Target, the pyocin activator protein PrtN from Gammaproteobacteria: MTGRTARNTNNLLSTKAMLAGMFGMKPCIPLDEIATEFLDISIKTAQRKARLNELPFPTFRLGISQKSPWYVNLDDLAIYIDERSSSARKAWQRAMI

Starting antibody Fv, heavy chain (HC) and light chain (LC): VH: QVQLVQSGAEVKKPGASVKVSCKAFGYTFTDYFIHWVRQAPGQGLEWVGWIDAEYGETRYAQKFQGRVTMTRDTSISTAYMELSRLRSDDTAVYYCARSLGGQPLGIASWGQGTMVTVSS VL: DIQMTQSPSSVSASVGDRVTIACQASQYIFNYLNWYQQRPGKAPQLLIYKASSLHSGVPSRFSGSGSGTDFTLTINSLQPEDFATYYCQQKGMGILTFGGGTKLEIK

Predicted complex (target, then binder):
């Protein structure tokens, strides 16, 4: 149990550190800042998907206004990236056997 | 104080359509989503879909795509679900329910349910 | 399409017992799993949201835990009113899926 958990934690910590460096050491990343570069969608599309809960990670607003910006926790984005990378590696490994 | 009041029980023949209404009280109708969930006698819960009360956008479970239409009338704080081409296995209690928050993540408040019976 | 596997399908227990119900998702769903209670003849009611947060008015003997794919509802010191059917529910990308339910019966 400890070996698997420790390895997964180390990957997540590395991804968290890189994301923190990219986004100014903030615990929450504005969705608008990642829409084009990470998700390959427009800012308007990202905001609509956030409201409809159609993004592949949790999103939230810090304020109660419907005009408040959408955010994602740095931790959740890191988890999403690691899960996507893990799935792609597994698919690649299966194709190479 | 949140309350959802649904229209009464319906008995339908196969091939017909049914439209169930859901009137909302005690909150700002357009701030939330309305889910529709059904439960056949003795069975579990089955999500049918949701409607965005503010903009009218909908999402349906794949099983119901093409047979269900969800609408709302914001002037009377009422949501509707219409199910067409009814079959006997559509016999169920149909619930409307308000989302927990301003996203369609979960369900907090449920209506009393509407029994729809489909029999020849 | 995310499938929810809920176990056991039924459980018999006595008042005062501790009961644990499991729910497993076929994909990673973070902590976006909710628990509902349905008493016979009644509409379901929300118990727990976001895996571990108690809904308003829910007794503290109910607790939820887990994240990712494996989730647990625990009822400590079972009361007579707790004999009901329990459902887990996930949110996916804009859709909801319920588990098959766990019927909790008096022993």

The site on PrtN centres on a helical stretch carrying Arg48, Arg51 and Leu52 and the following loop from Asn53 to Thr59, with Gln66, Trp70, Asp76 and Ile79 also taking part. The HC mainly faces that helix, while the LC covers the loop and reaches Ile79. Residues are numbered sequentially along each chain, not by an antibody convention. All structures and binding effects described here are computed predictions rather than measurements.

## Candidate 1

What happens when LC Y32E in CDR-L1 is paired with LC K91Y in CDR-L3?

Prediction: The candidate ranks better than the start, and both mutations are carried forward. LC Glu32 still rests against target Pro58, as the tyrosine does, and adds a hydrogen bond to target Asn53. At LC 91, packing against Asn53 gives way to a backbone hydrogen bond. Satisfying this polar target residue may explain the gain, though neither mutation can be credited alone.

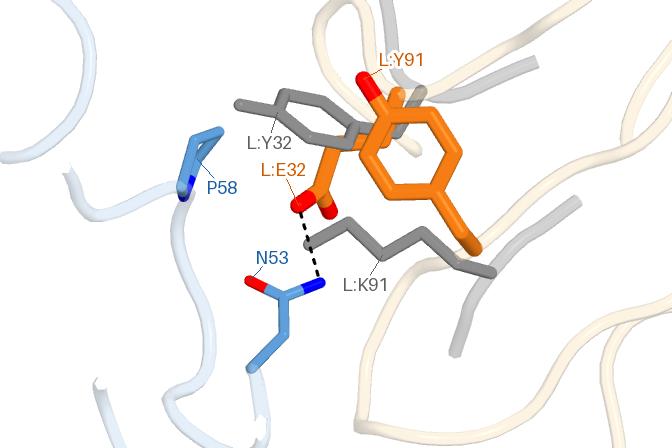
LC Y32E and K91Y beside target Asn53 and Pro58, with old side chains gray, new ones orange and target residues blue. The close-ups each come from a single predicted structure, whose polar contacts are dashed; the text goes by what most predictions agree on, which may be fewer bonds.

## Candidate 2

How does the design fare with HC D52G, R59G and L105Y plus LC Y28F?

Prediction: It ranks far worse than the best design so far, with no reliable placement on the target. The glycines remove two CDR-H2 salt bridges, HC Asp52 to target Arg51 and HC Arg59 to target Glu54. That is a plausible cause, but the side chains touching target Asn53 (HC Leu105) and Ile79 (LC Tyr28) change too.

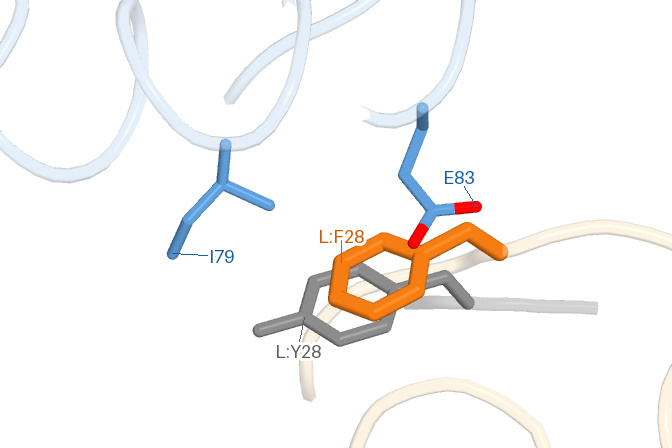
LC Y28F with target Ile79 and Glu83.

## Candidate 3

What does HC P104A do in CDR-H3?

Prediction: The ranking is about the same, and proline stays. HC Ala104 keeps the proline's contact with target Leu52 and adds a main-chain hydrogen bond with target Arg51. A small nonpolar side chain seems sufficient here, while the extra bond brings no evident benefit.

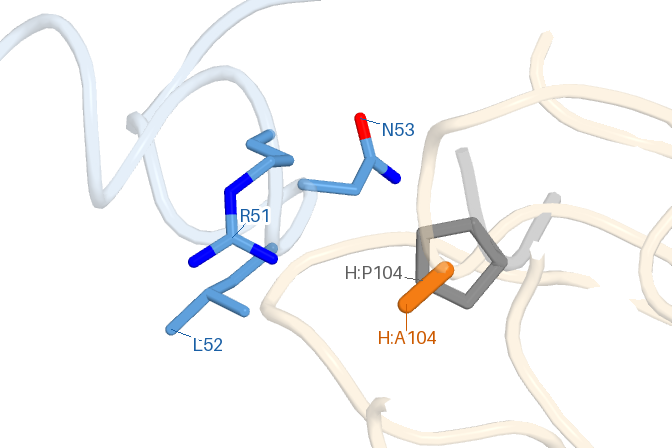
HC P104A near target Arg51, Leu52 and Asn53.

## Candidate 4

What follows from combining HC F33D, W50M, E54H and P104Y?

Prediction: This combination ranks far worse, and its binding mode is uncertain. In the best design so far, HC Phe33, Trp50 and Pro104 all lie against target Leu52, while HC Glu54 only grazes the target. Surrounding that leucine with a charged aspartate, a flexible methionine and a bulky tyrosine probably spoils its hydrophobic fit.

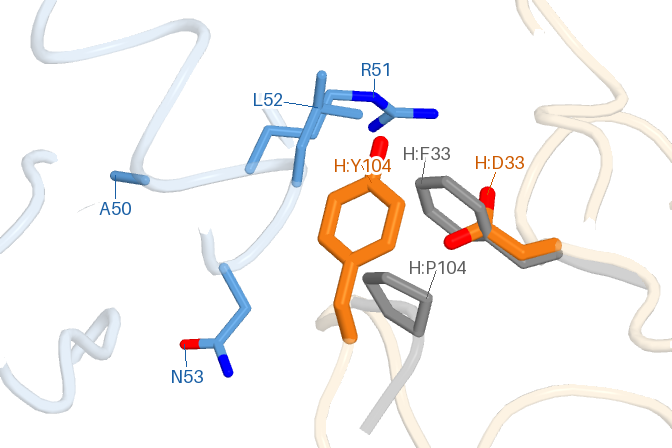
HC P104Y and F33D, laid onto the earlier design's pose, with target Ala50 to Asn53.

## Candidate 5

How does LC M93E, alone in CDR-L3, affect the design?

Prediction: It ranks far worse, and no dependable complex emerges. LC Met93 touches target Pro56 and shares a backbone hydrogen bond with target Asn53. Glutamate would put negative charge beside the nonpolar proline and near target Glu54, a likely mismatch on both sides.

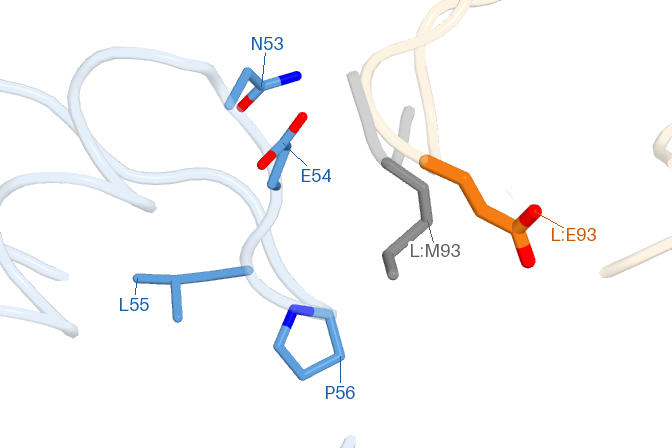
LC M93E, overlaid on the earlier design's pose, with target Asn53 to Pro56.

## Candidate 6

Where do HC F33Y, D52Y, Y55F and R59D leave the design?

Prediction: They leave it ranked far worse, without a convincing docked arrangement. The swaps at HC 33 and 55 preserve the aromatic rings that meet target Arg51. However, HC Tyr52 cannot reproduce the salt bridge to that arginine, and HC Asp59 reverses the charge facing target Glu54. The lost charge pairs are reasonable suspects, though neither is tested separately.

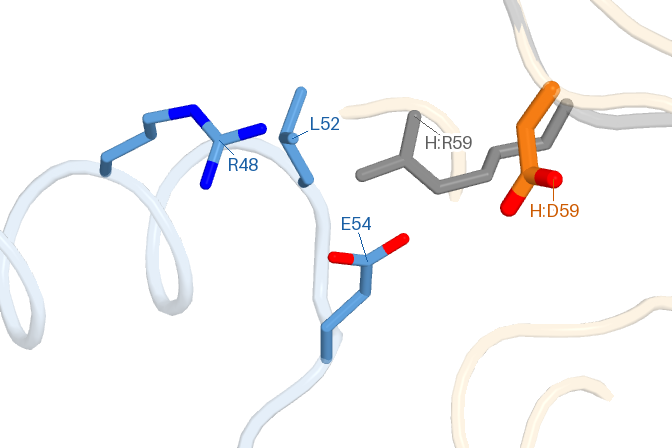
HC R59D, placed on the earlier design's pose, with target Arg48, Leu52 and Glu54.

## Candidate 7

What is the effect of HC P104H with LC E32F?

Prediction: The pair ranks far worse, and its contacts cannot be assigned with confidence. Phenylalanine lacks the polar group through which LC Glu32 bonds to target Asn53. Histidine brings a larger, polar ring to where HC Pro104 meets target Leu52. Either or both could be responsible.

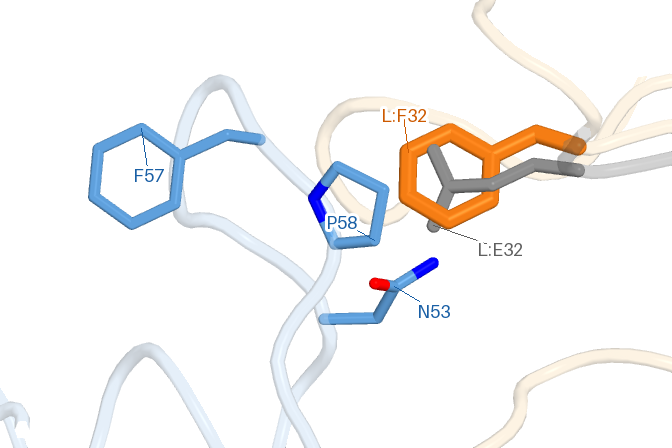
LC E32F with target Asn53, Phe57 and Pro58.

## Candidate 8

How do HC D52E, E57D and G102P work out alongside LC E32M?

Prediction: The candidate ranks about level with the best design so far and is not adopted. Both HC acids keep their salt bridges, and Asp57 reaches target Arg51 and Leu52 as well as Arg48. HC 102 remains marginal. LC Met32 adds packing against target Phe57 but gives up the hydrogen bond to target Asn53, as does LC Met93. Gains and losses may cancel.

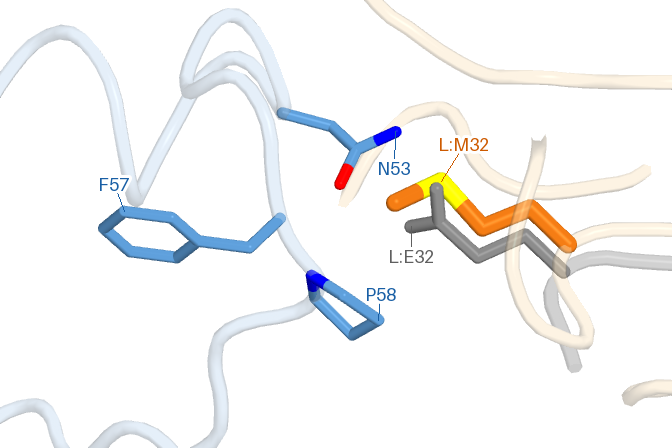
LC E32M beside target Asn53, Phe57 and Pro58.

## Candidate 9

What comes of HC G102D together with LC F30Y?

Prediction: The result ranks far worse, with no trustworthy fit to the target. LC Phe30 nestles among target Phe57, Pro58, Asp76 and Ile79, where an added hydroxyl may be hard to accommodate. HC Gly102 only brushes target Arg51, but aspartate could alter the shape of CDR-H3. The two effects cannot be separated.

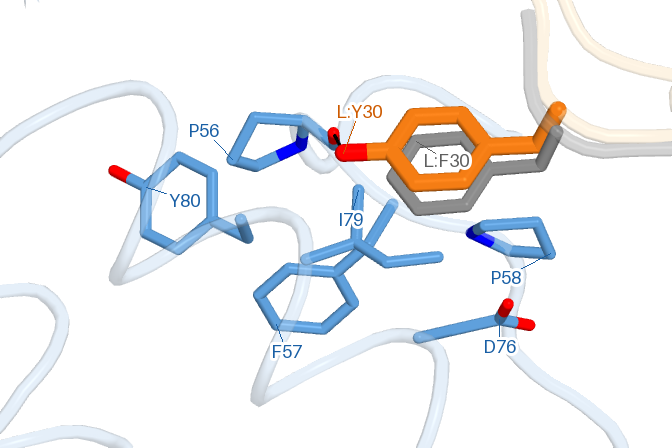
LC F30Y among target Pro56, Phe57, Pro58, Asp76, Ile79 and Tyr80.

## Candidate 10

What happens when HC Q103N shortens a CDR-H3 side chain?

Prediction: The design ranks worse. HC Gln103 hydrogen-bonds to the backbone of target Ala50 and leans on target Arg51 and Trp70, whereas asparagine holds no lasting contact. HC Phe33 also loses target Arg51, and HC Pro104 loses target Leu52. The amide group is the same, so the missing methylene probably leaves it short of its partner.

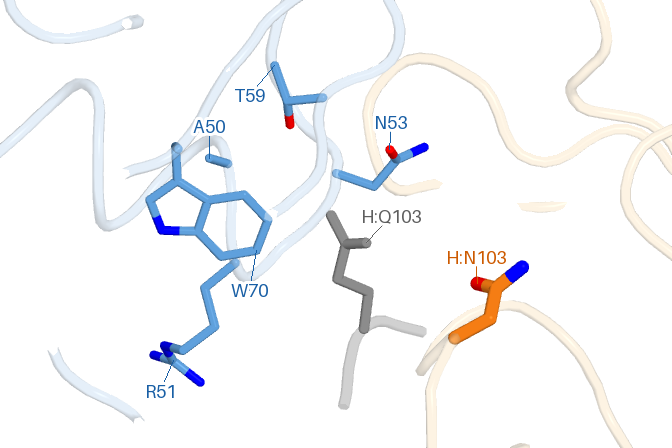
HC Q103N with target Ala50, Arg51, Asn53, Thr59 and Trp70.

## Candidate 11

How does the design respond to LC G92Y in CDR-L3?

Prediction: It ranks better and becomes the best design so far. LC Gly92 scarcely reaches target Asn53, while tyrosine lies against target Pro56 and hydrogen-bonds to its backbone. Neighbouring LC Met93 trades its backbone bond with Asn53 for contact with target Leu55. Aromatic rings pair well with proline, which likely helps here.

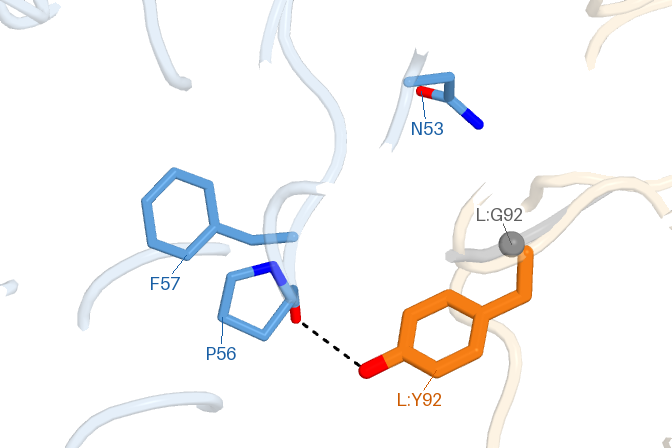
LC G92Y with target Asn53, Pro56 and Phe57.

## Candidate 12

What results from combining HC Q103N with LC M93R?

Prediction: This candidate ranks worse. LC Arg93 keeps the contacts with target Leu55 and Pro56 and adds hydrogen bonds to the backbone of target Asn53 and Glu54. But HC Asn103 loses the bond to target Ala50, and LC Glu32 loses its bond to Asn53. Since Q103N is unfavorable alone, the arginine need not be at fault.

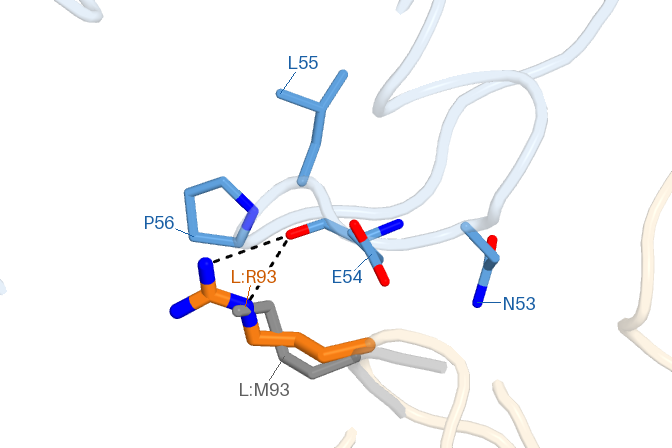
LC M93R along target Asn53 to Pro56.

## Candidate 13

Where does a candidate with HC Y32H and D52E plus LC Y91G and M93G stand?

Prediction: It ranks better, and all four mutations are kept. HC Glu52 retains the salt bridge to target Arg51 and now packs against it too, while HC 32 makes no stable contact before or after. LC Gly91 preserves its backbone bond to target Asn53, and LC Gly93 gains one in place of packing against target Leu55 and Pro56.

Elsewhere, HC Gln103 shifts from target Arg51 to Asn53 and bonds to target Thr59, HC Glu57 reaches target Leu52, and HC Leu105 leaves Asn53. The glycines may help CDR-L3 settle around that asparagine, but no mutation's share is isolated.

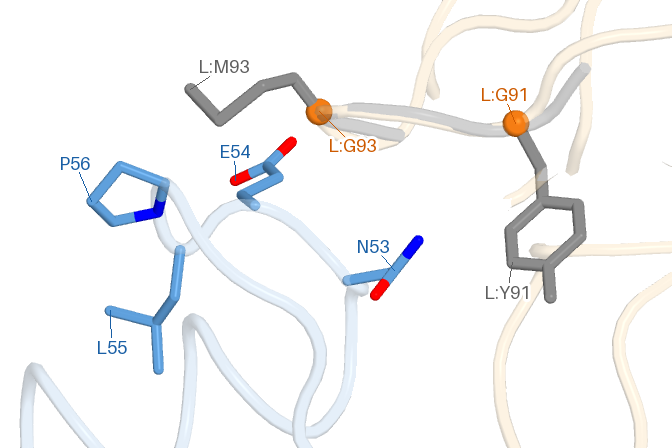
LC M93G and Y91G with target Asn53 to Pro56.

## Candidate 14

What do HC F33H and LC Y92L do together?

Prediction: Together they rank worse than the best design so far. HC His33 only skims target Leu52, where phenylalanine packs. LC Leu92 touches target Phe57 but loses the tyrosine's packing and hydrogen bond at target Pro56. The bond from HC Asp31 to target Gln66 also disappears. Both replacements may contribute.

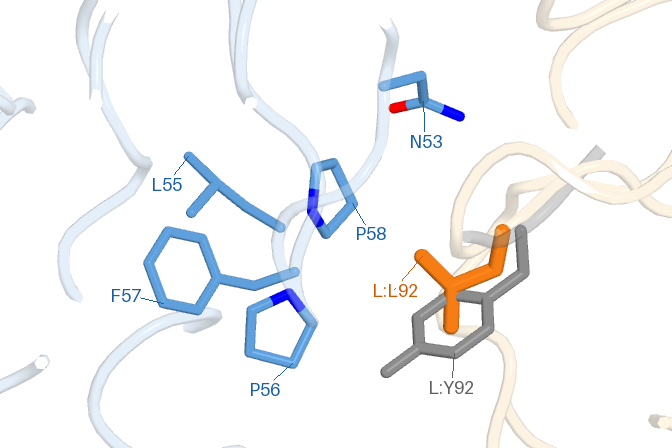
LC Y92L with target Asn53 and Leu55 to Pro58.

## Candidate 15

How does HC F33E with LC F30I compare?

Prediction: It ranks far worse, and its position on the target is unresolved. Glutamate puts a charge where HC Phe33 covers target Leu52. Isoleucine is hydrophobic but may not span the patch from target Phe57 to Ile79 as the ring of LC Phe30 does. Either loss could underlie the drop.

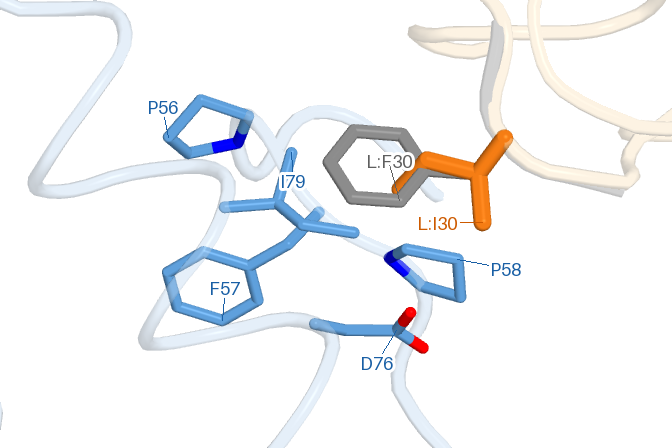
LC F30I, laid onto the earlier design's pose, with target Pro56, Phe57, Pro58, Asp76 and Ile79.

## Candidate 16

What is the effect of LC G94D in CDR-L3?

Prediction: The mutation ranks far worse. LC Gly94 shares a backbone hydrogen bond with target Asn53, whereas aspartate sits against the similarly charged target Glu54. LC Glu32, LC Gly93 and HC Gln103 also lose their interactions with Asn53. Charge repulsion, perhaps with the loss of glycine's flexibility, appears to disrupt this network.

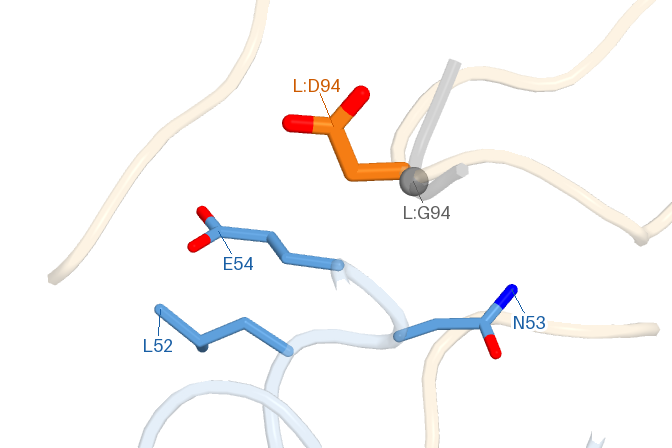
LC G94D beside target Leu52, Asn53 and Glu54.

## Candidate 17

What happens with HC T30N, F33H, R59Y and Q103L?

Prediction: The set ranks far worse and yields no credible bound structure. Leucine cannot form the side-chain hydrogen bonds of HC Gln103 to target Ala50 and Thr59, and tyrosine cannot replace the salt bridge from HC Arg59 to target Glu54. HC His33 offers target Leu52 a more polar partner, while HC Thr30 is peripheral. Several losses may add up.

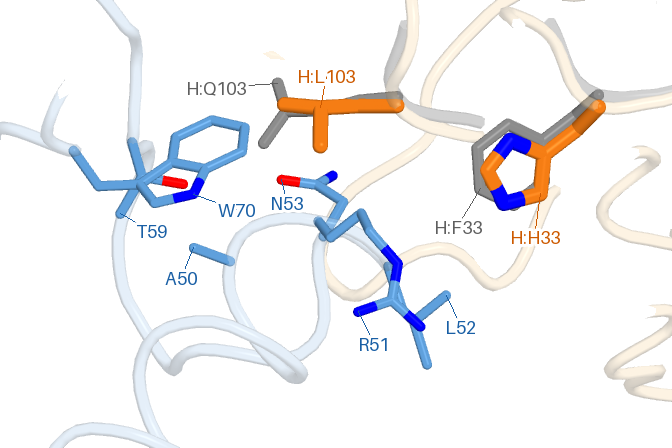
HC Q103L and F33H, overlaid on the earlier design's pose, with target Ala50 to Asn53, Thr59 and Trp70.

## The resulting design

Which design ranks best overall?

Candidate 13 does, and it ranks far better than the start, with a confidently predicted interface. Relative to the start, it carries HC Y32H and D52E and LC Y32E, K91G, G92Y and M93G.

Its sequence: VH: QVQLVQSGAEVKKPGASVKVSCKAFGYTFTDHFIHWVRQAPGQGLEWVGWIEAEYGETRYAQKFQGRVTMTRDTSISTAYMELSRLRSDDTAVYYCARSLGGQPLGIASWGQGTMVTVSS VL: DIQMTQSPSSVSASVGDRVTIACQASQYIFNELNWYQQRPGKAPQLLIYKASSLHSGVPSRFSGSGSGTDFTLTINSLQPEDFATYYCQQGYGGILTFGGGTKLEIK

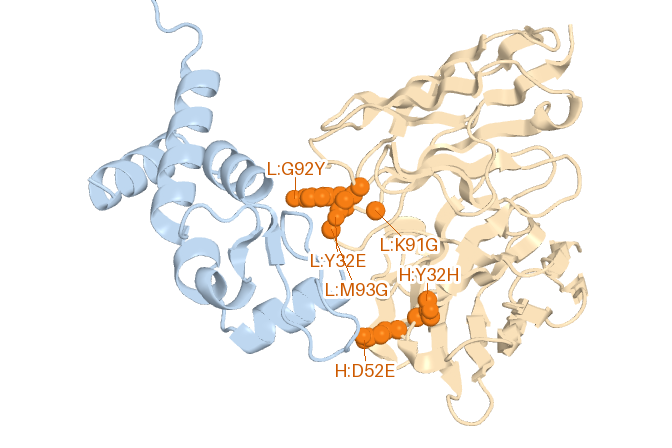
The whole final complex, with the target pale blue, the binder pale orange and side chains that differ from the start as orange spheres.

What does this target want from a binder?

At the target helix, the predictions favor acids at HC 52 and 57 facing Arg51 and Arg48, and nonpolar cover for Leu52 from HC Phe33, Trp50 and a compact proline or alanine at HC 104. They prefer glutamine at HC 103, long and polar enough to bond to target Ala50 and Thr59. HC Arg59 supplies the partner for target Glu54.

Along the target loop, they favor hydrogen bonds to Asn53 from LC Glu32 and the backbone of glycines at LC 91, 93 and 94. Aromatic rings flank this network, with LC Tyr92 on target Pro56 and LC Phe30 on the patch around target Phe57, Pro58 and Ile79.

The clearest things to avoid are acids at LC 93 or 94, near target Glu54, and a shorter amide at HC 103. Combined mutations also argue, less directly, against removing the CDR-H2 salt bridges, placing bulky rings at HC 104, or replacing the phenylalanines at HC 33 and LC 30.